# Fitting an antibody Fv to ribosomal protein bS16

The starting design is an antibody Fv set against bS16, a protein of the bacterial small ribosomal subunit.

Target: MVVIRLRRTGSKKKPFYQIVVTEKRNARNGKFIEKVGFFDPILKNKKYFLNRDRILYWKKNGAKLSKRVEKILSF

Starting design: VH: EVKLQESGGGLVQPGGSLKLSCATSGFTFSSYYMYWVRQTPEKRLEWVAYISPRGLNTYYPDTVKGRFTISRDNAKNTLYLQMSRLKSEDTAMYYCARESKQDALDYWGQGTTVTVSS VL: DIVLTQSPSSLSASLGDTITITCHASQNVVPFLSWYQQKPGNIPKLLIYKASNLHTGVPSRFSGSGSGTGFTLTISSLQPEDIATYYCQQDFFDESTFGGGTKLEIK

The predicted pose of the binder on its target:
């Protein structure tokens, strides 16, 4: 099953996340199909990017969004 | 005034099934993530399911995955939990709760008790 | 699976004291940590959302903070109605988890 979820790449004290399309069975911080954005949960100025065209493409093709990605997408 | 009221709890034997309901009022039910959270006899809180506003996405911990099904009827403002293959460790008070737009559970129902015992 | 470890598991304090309860997360969940109060015989009640924000109607003697994987709930000027069990919860990822609780008694 294909999912769109967060993948951590930041430091222990400063988490930073890629938003990635991956297989659900893959490790959360491992292999993925496509990077479709990023999210910094700490910055109050909404430090994020969404490739909305690619997210819509994968969603139309059956990808399931994680809860946090769903919430970011509604910004 | 936001109201959540659970019903459908009771005594069941191991391997049995039970369906819980949560009637809601006083808010736009279809705009909120909804949760089932249980409290064990040891007073531990455990998330058991949540569901997206339109009902398209459901989430479960491994402890209940494949046995429990969360659903919602947005026309009736009602949340459901279908429980199957019940085990003694499922004995708990079951709460329905609303997740606020600030990512916290701001309203809880009074709970309904499920007892799984031979 | 994110484990929240609360400390202490129980605490006895005097009226007027300031107390601190900690919640340690096995991964960074900043800022998506909340605190709940459950008085004896009652349902849980939201106190703090997003680590440090007071929920509406919660007295200002309650405060929350968080850094990295460590989060604290502070109750100043302890009152008799603060007798309760306190729980932390994270909701950053798909898996939502609760801490084990801290039972507060007033002697």
């Amino acid at each position: 099953m294909v999912v769109i979820r967060l993948r951590r790449t930041g430091s222990k004290k400063k988490p930073f996340y890629q938003i990635v399309v991956t297989e659900k069975r893959n490790a959360r911080n491992g292999k993925f199909i496509e990077k479709v954005g990023f999210f910094d949960p700490i910055l109050k100025n909404k430090k994020y990017f969404l490739n909305r065209d690619r997210i819509l493409y994968w969603k139309k093709n059956g990808a399931k969004l994680s809860k946090r990605v769903e919430k970011i997408l509604s910004f | 005034e936001v109201k959540l009221q659970e019903s459908g709890g009771g005594l069941v034997q191991p391997g049995g099934s039970l369906k819980l309901s949560c009637a809601t009022s006083g808010f736009t039910f279809s705009s909120y993530y909804m949760y089932w959270v249980r409290q064990t006899p040891e007073k531990r809180l455990e998330w058991v399911a949540y569901i997206s506003p339109r009902g398209l996405n459901t989430y479960y911990p491994d402890t209940v995955k494949g046995r429990f099904t969360i659903s919602r009827d947005n026309a009736k403002n009602t949340l459901y939990l279908q429980m199957s293959r019940l085990k003694s460790e499922d004995t708990a008070m079951y709460y329905c709760a609303r997740e606020s737009k600030q990512d916290a559970l701001d309203y809880w129902g009074q709970g309904t008790t499920v007892t799984v015992s031979s | 699976d994110i484990v929240l470890t609360q400390s202490p598991s129980s605490l006895s304090a005097s009226l007027g004291d300031t107390i601190t309860i900690t919640c340690h997360a096995s991964q960074n969940v900043v800022p998506f940590l909340s605190w709940y109060q459950q008085k004896p015989g009652n349902i849980p009640k939201l106190l703090i959302y997003k680590a440090s924000n007071l929920h509406t109607g919660v007295p200002s003697r309650f405060s929350g903070s968080g850094s990295g994987t460590g989060f604290t709930l502070t109750i100043s000027s302890l009152q008799p109605e603060d007798i309760a069990t306190y729980y932390c919860q994270q909701d950053f990822f798909d898996e939502s988890t609760f801490g084990g609780g801290t039972k507060l008694e007033i002697k």

Structures and binding effects here, however plausible, are predictions and not measurements. Numbering is sequential along each chain, with no antibody scheme. Binder residues carry VH or VL; all others belong to the target.

The Fv sits on a basic helix, where VH E99, VH D103 and VL D91 form salt bridges with K67, R68 and K71. VH tyrosines surround K67, while VL F92 and VL F93 lie against Y17. Each new design edits the incumbent, the best so far.

## CDR-L3 and the basic helix

Is VH Y35W/E99Q with VL F92V/D94S a better binder than the start? No, it is predicted to be far poorer. No reliable pose emerges. The original residues supplied salt bridges to K67 and K71, hydrogen bonds to K67 and packing around Y17, so several supports are at risk together.

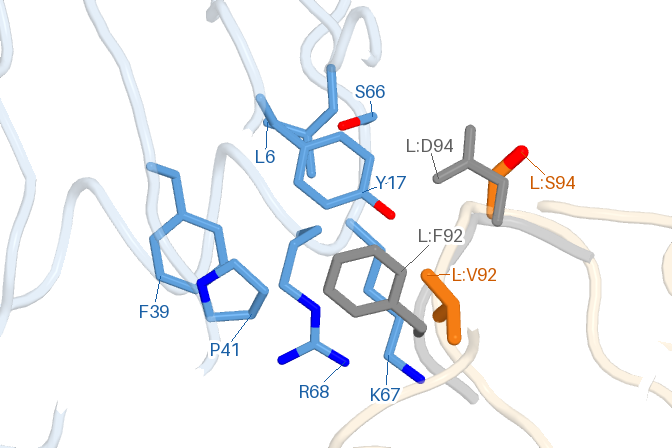
VL F92V/D94S laid onto the earlier pose near target L6, Y17, F39 and S66–R68, with old side chains gray, new ones orange and target residues blue. These views use one predicted model apiece and draw its polar contacts as dashes; some don't hold up in repeat predictions, and the text doesn't count them.

Would VH Y59N/Q102D with VL F93E outcompete the incumbent? Yes, the prediction favors it, and all three edits carry forward. VL F93 only packed against Y17; the glutamate forms a salt bridge with R28 and hydrogen bonds to S66 and the L6 backbone. That polar fit probably explains the gain, since VH N59 gives up the tyrosine's contacts and VH D102 makes none, though no edit is isolated.

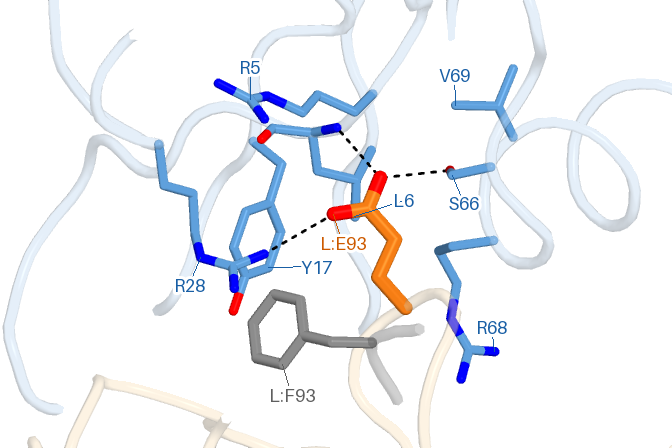
VL F93E among target R5, L6, Y17, R28, S66 and R68.

Verdict on VH E99D with VL E93Y? Strongly detrimental, as computed. The complex has no dependable pose. Tyrosine removes the charge that paired with R28, and aspartate shortens the reach toward K67 and K71; either could contribute.

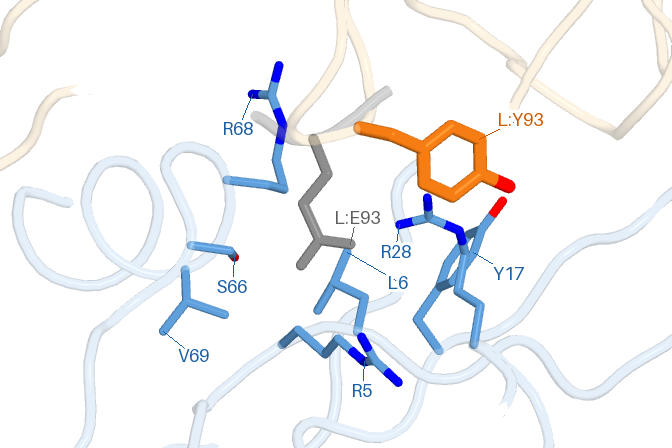
VL E93Y near target L6, Y17, R28, S66 and R68.

Does predicted binding go up, down or stay flat with VH Y50T/D103N? Down. VH N103 keeps hydrogen bonds to R68 and K71 but loses the charge pairing, and VH T50 only grazes K67, where tyrosine packed. The VL E93 bridge to R28 also disappears. Neutral hydrogen bonds may be a weak substitute beside this basic helix.

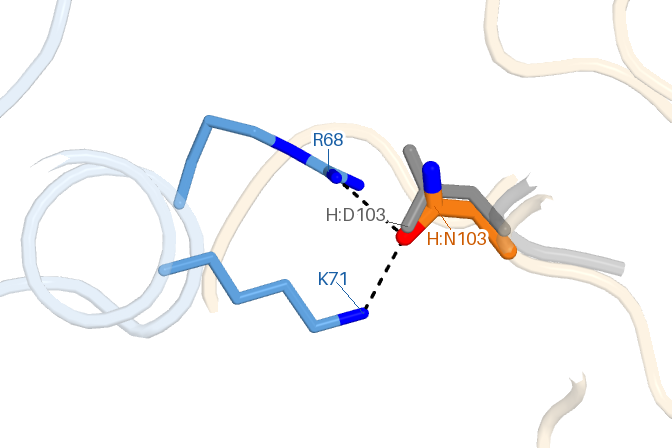
VH D103N beside target R68 and K71.

Does VH Y35V with VL E93F/D94E improve on the incumbent? No, it is modelled as a poorer binder. The pose shifts, and VH V35 cannot supply the hydrogen bond to K67. VL E94 takes over the R28 bridge, but VL F93 merely packs on Y17 and R28, suggesting that a nearby charge cannot replace the whole VL E93 network.

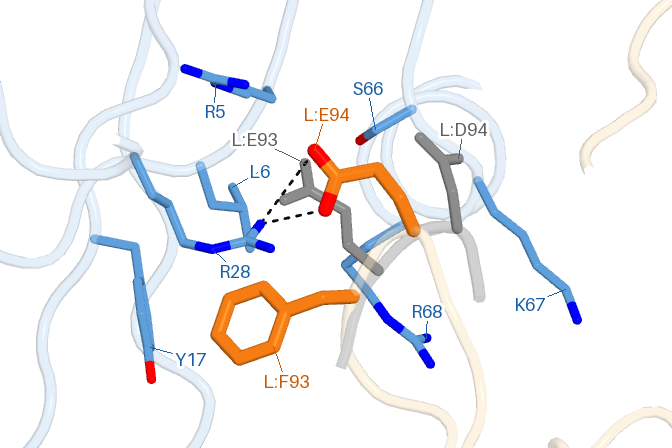
VL E93F/D94E near target Y17, R28, S66 and K67.

## The loops around K67 and R68

Would VH S52K beat the incumbent? Probably not; their predicted binding is evenly matched. Serine made no lasting contact, whereas lysine forms a salt bridge with E70. The cost of ordering and desolvating the lysine may cancel the benefit.

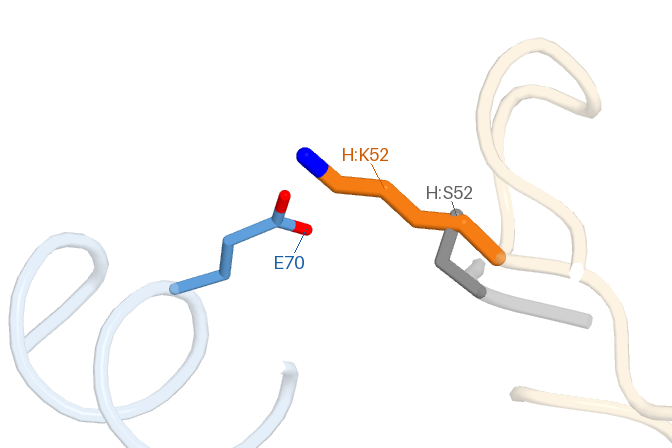
VH S52K beside target E70.

How does VH Y33E with VL Q27P/V29T/F32D fare? The predicted loss is large. No convincing pose remains. Acids replace the rings that packed on K67 and K71 (VH Y33) and on F39, P41 and R68 (VL F32), while VL Q27P removes a side chain that hydrogen-bonded to R28. Even a basic target seems to need packing as well as charge.

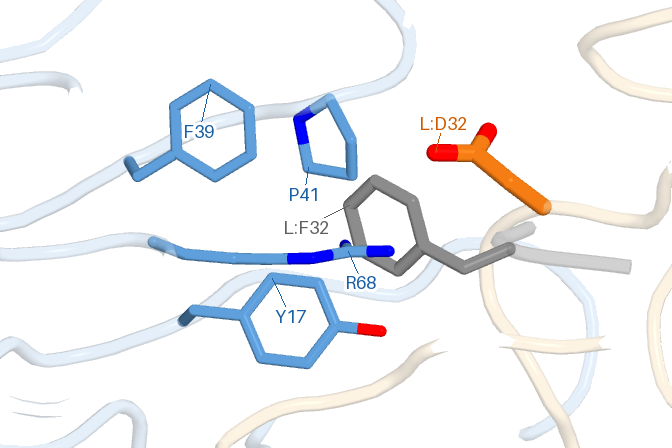
VL F32D near target Y17, F39, P41 and R68.

Up, down or flat for VH D103N with VL D94P? Far down, by prediction. The pose is unresolved. The earlier design containing VH N103 still docked, which casts suspicion on the proline: it removes the aspartate that lay against S66, cannot donate a backbone hydrogen bond and may distort CDR-L3.

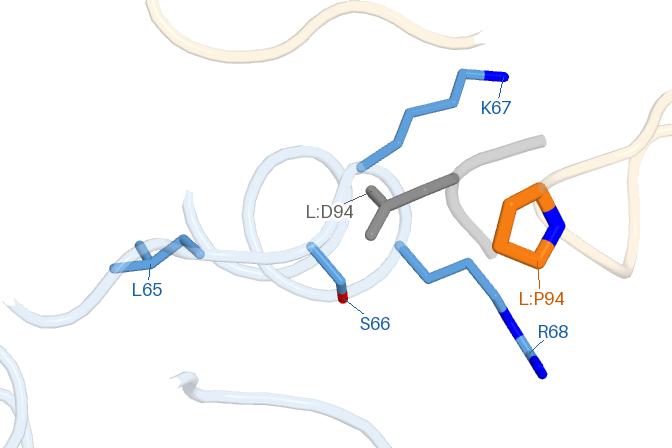
VL D94P beside target L65, S66, K67 and R68.

Is VH D103T with VL P31Y/E93D/D94M the stronger binder? No, it is expected to be much weaker. It finds no trustworthy pose. The edits remove acids facing the helix, shorten the one reaching R28 and add bulk beside P41, so blame cannot be assigned.

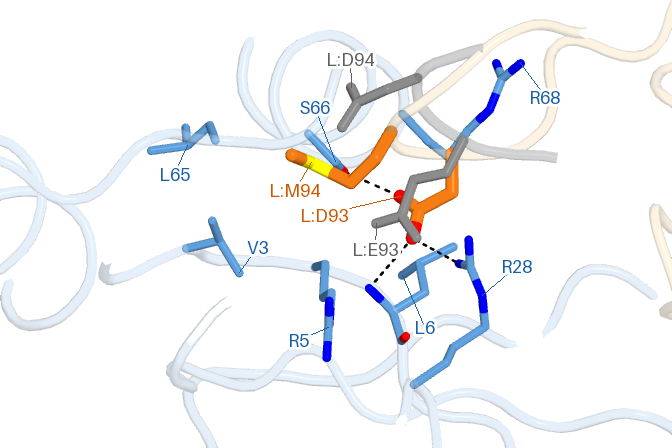
VL E93D/D94M near target R5, L6, R28, S66 and R68.

Could VH Y50R/D102T/D103R with VL D94Y outcompete the incumbent? No, it is predicted to lose heavily. There is no settled pose. Arginines replace the ring against K67 and the acid bridging R68 and K71, and two more acids vanish, making repulsion from the helix a likely cause.

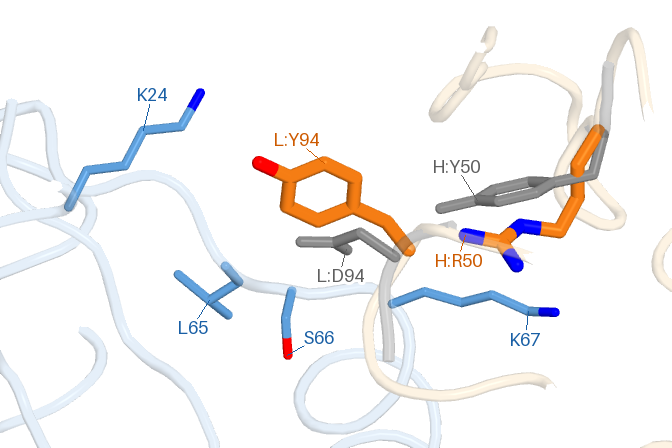
VL D94Y and VH Y50R laid onto the earlier pose near target K24, L65, S66 and K67.

What is the verdict on VL D91S/E93M? Detrimental in the model. VL S91 retains the backbone hydrogen bond to R68 but loses the K67 bridge. VL M93 packs on L6, Y17 and R28 without the glutamate's polar bonds. The pose shifts, consistent with these acids helping to position the loop.

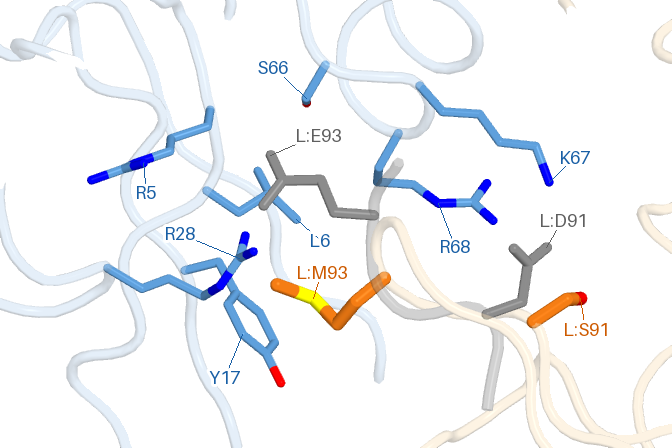
VL D91S/E93M near target L6, Y17, R28, K67 and R68.

## The aromatic side chains and CDR-H1

Which way does VH Y33S/Y50G with VL F92L move predicted binding? Down. The small VH residues abandon the packing on K67 and K71, and VL L92 keeps its Y17 and R68 contacts but loses L6. The rings probably matter because they cover nonpolar surface, including the lysines' hydrocarbon stems.

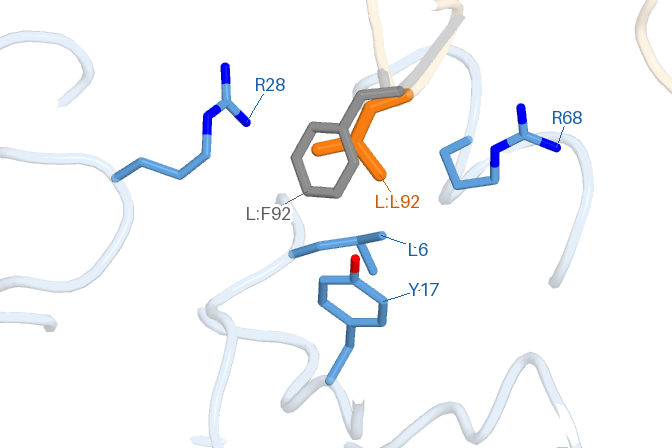
VL F92L near target L6, Y17, R28 and R68.

Is VH Y33F/L56D/E99D with VL E93Y a better binder? No, it is computed to be poorer. VH F33 extends its packing to E70 and VH D99 keeps both salt bridges. However, VH D56 brings like charge near E70, and VL Y93 only rests on R28; the lost glutamate network is the likeliest cause. The contacts do not explain why this design docks when VH E99D with VL E93Y alone did not.

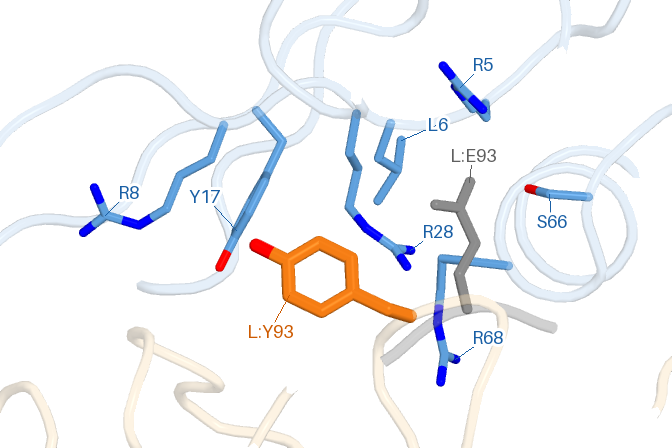
VL E93Y near target L6, R8, Y17, R28, S66 and R68.

Would VH Y33W with VL P31G outcompete the incumbent? Yes, it is predicted to, and both edits are kept. Tryptophan covers E70 as well as K67 and K71. VL G31 leaves P41, but VL V30 now packs there, and VH N57 and VH T58 gain hydrogen bonds to L65 and K64. The broader ring is a plausible contributor, though the edits are not separated.

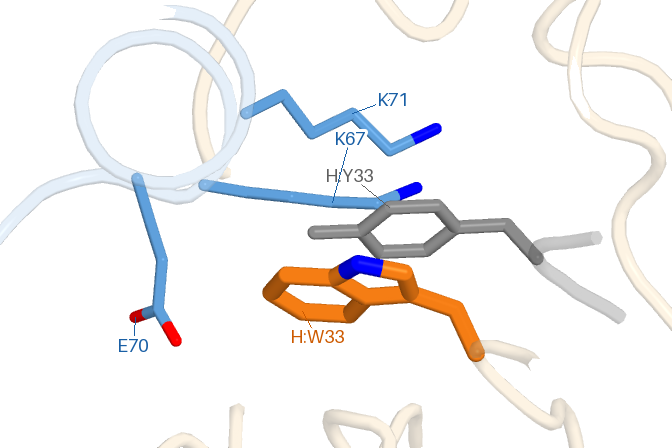
VH Y33W against target K67, E70 and K71.

## CDR-H2, CDR-H3 and their neighbors

Verdict on VH S100D? Neutral, as modelled. Serine and aspartate both only brush K71, so the added charge apparently has no partner within useful reach.

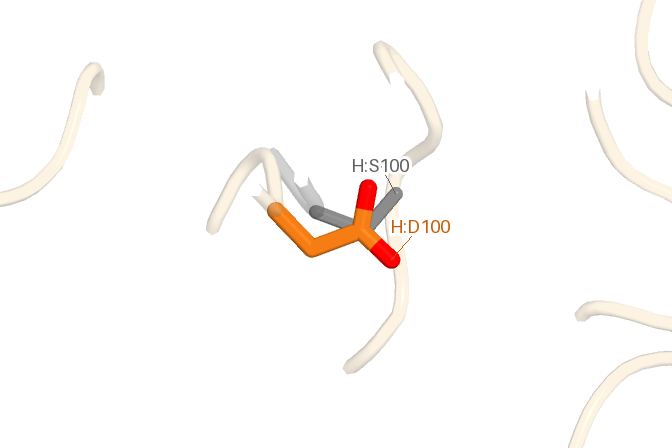
VH S100D, with no target residue close enough to draw.

Up, down or flat with VH L56D? Predicted binding goes up, and the edit joins the incumbent. Leucine had no stable contact; aspartate forms a salt bridge with K59, which seems to outweigh its closeness to E70. The earlier, poorer design containing this edit lacked that bridge and also replaced VL E93.

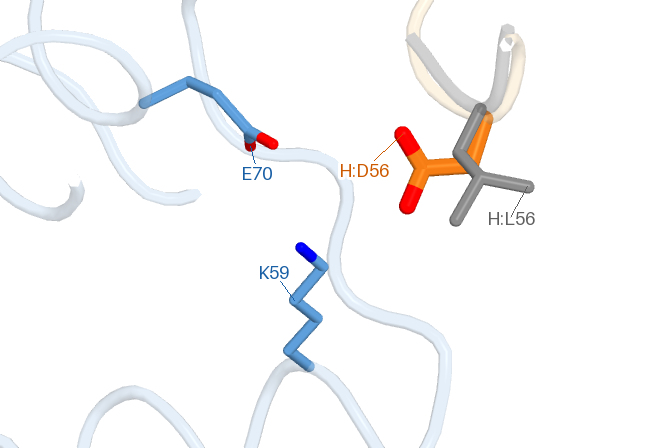
VH L56D near target K59 and E70.

Does VH K101S with VL E93G make a better binder? No, a poorer one is predicted. Neither residue at VH 101 holds a target contact, while VL G93 forfeits the bonds to L6, R28 and S66. The missing glutamate is the more likely cause.

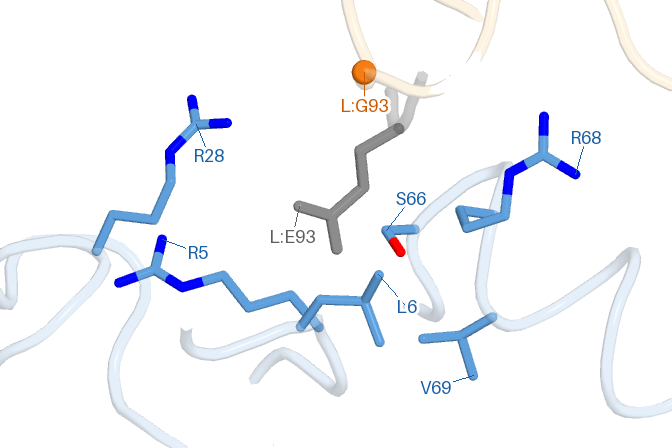
VL E93G near target R5, L6, R28, S66 and R68.

Would VH S52K/R54S/E99N with VL E95D outcompete the incumbent? Yes, by prediction it would, and it becomes the incumbent. VH K52 packs and pairs with E70, though near the like-charged K59. VH N99 trades two salt bridges for a hydrogen bond to K71, and VL D91 gains a backbone hydrogen bond to K67. VH 54 and VL 95 stay out of contact. VH S52K was neutral alone in an earlier incumbent, so the contacts do not single out a cause.

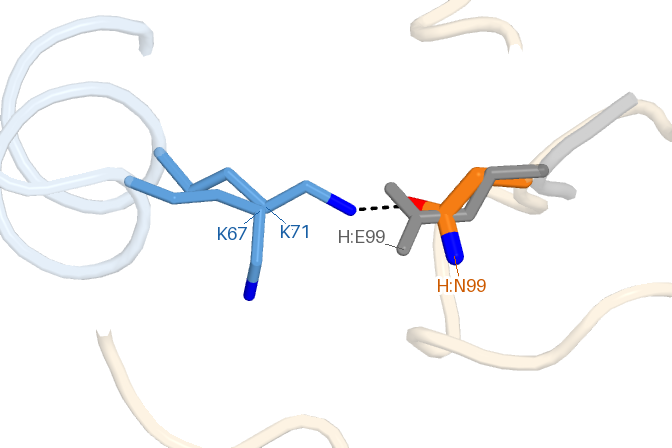
VH E99N near target K67 and K71.

## What the target wants

The best design overall carries VH Y33W/S52K/R54S/L56D/Y59N/E99N/Q102D and VL P31G/F93E/E95D. It has a confidently modelled interface and is predicted to bind far better than the start.

Final design: VH: EVKLQESGGGLVQPGGSLKLSCATSGFTFSSYWMYWVRQTPEKRLEWVAYIKPSGDNTNYPDTVKGRFTISRDNAKNTLYLQMSRLKSEDTAMYYCARNSKDDALDYWGQGTTVTVSS VL: DIVLTQSPSSLSASLGDTITITCHASQNVVGFLSWYQQKPGNIPKLLIYKASNLHTGVPSRFSGSGSGTGFTLTISSLQPEDIATYYCQQDFEDDSTFGGGTKLEIK

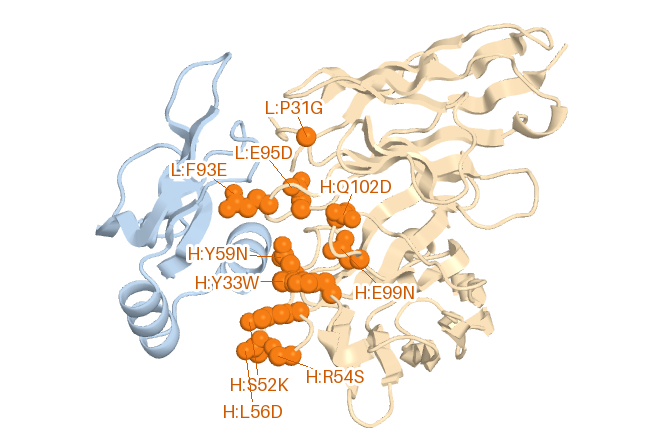
The whole final complex, with target pale blue, binder pale orange and side chains that differ from the start as orange spheres.

The predictions favor acids placed against specific partners: VL E93 at R28, S66 and the L6 backbone, VL D91 at K67, VH D103 at R68 and K71, and VL D94 at S66 and R28. Every design replacing one of these fares worse, although always alongside other edits. VH 99 can do without its charge, at least in the final combination. Aspartate is favored at VH 56, though its K59 bridge is absent from the final model.

They also favor aromatic cover: a large ring at VH 33 over K67, E70 and K71, VH Y50 against K67, VL F32 against F39 and R68, and VL F92 against L6 and Y17.

They argue against shrinking those rings, placing arginines opposite the basic helix or putting proline at VL 94. An extra charge or salt bridge alone does not guarantee better predicted binding.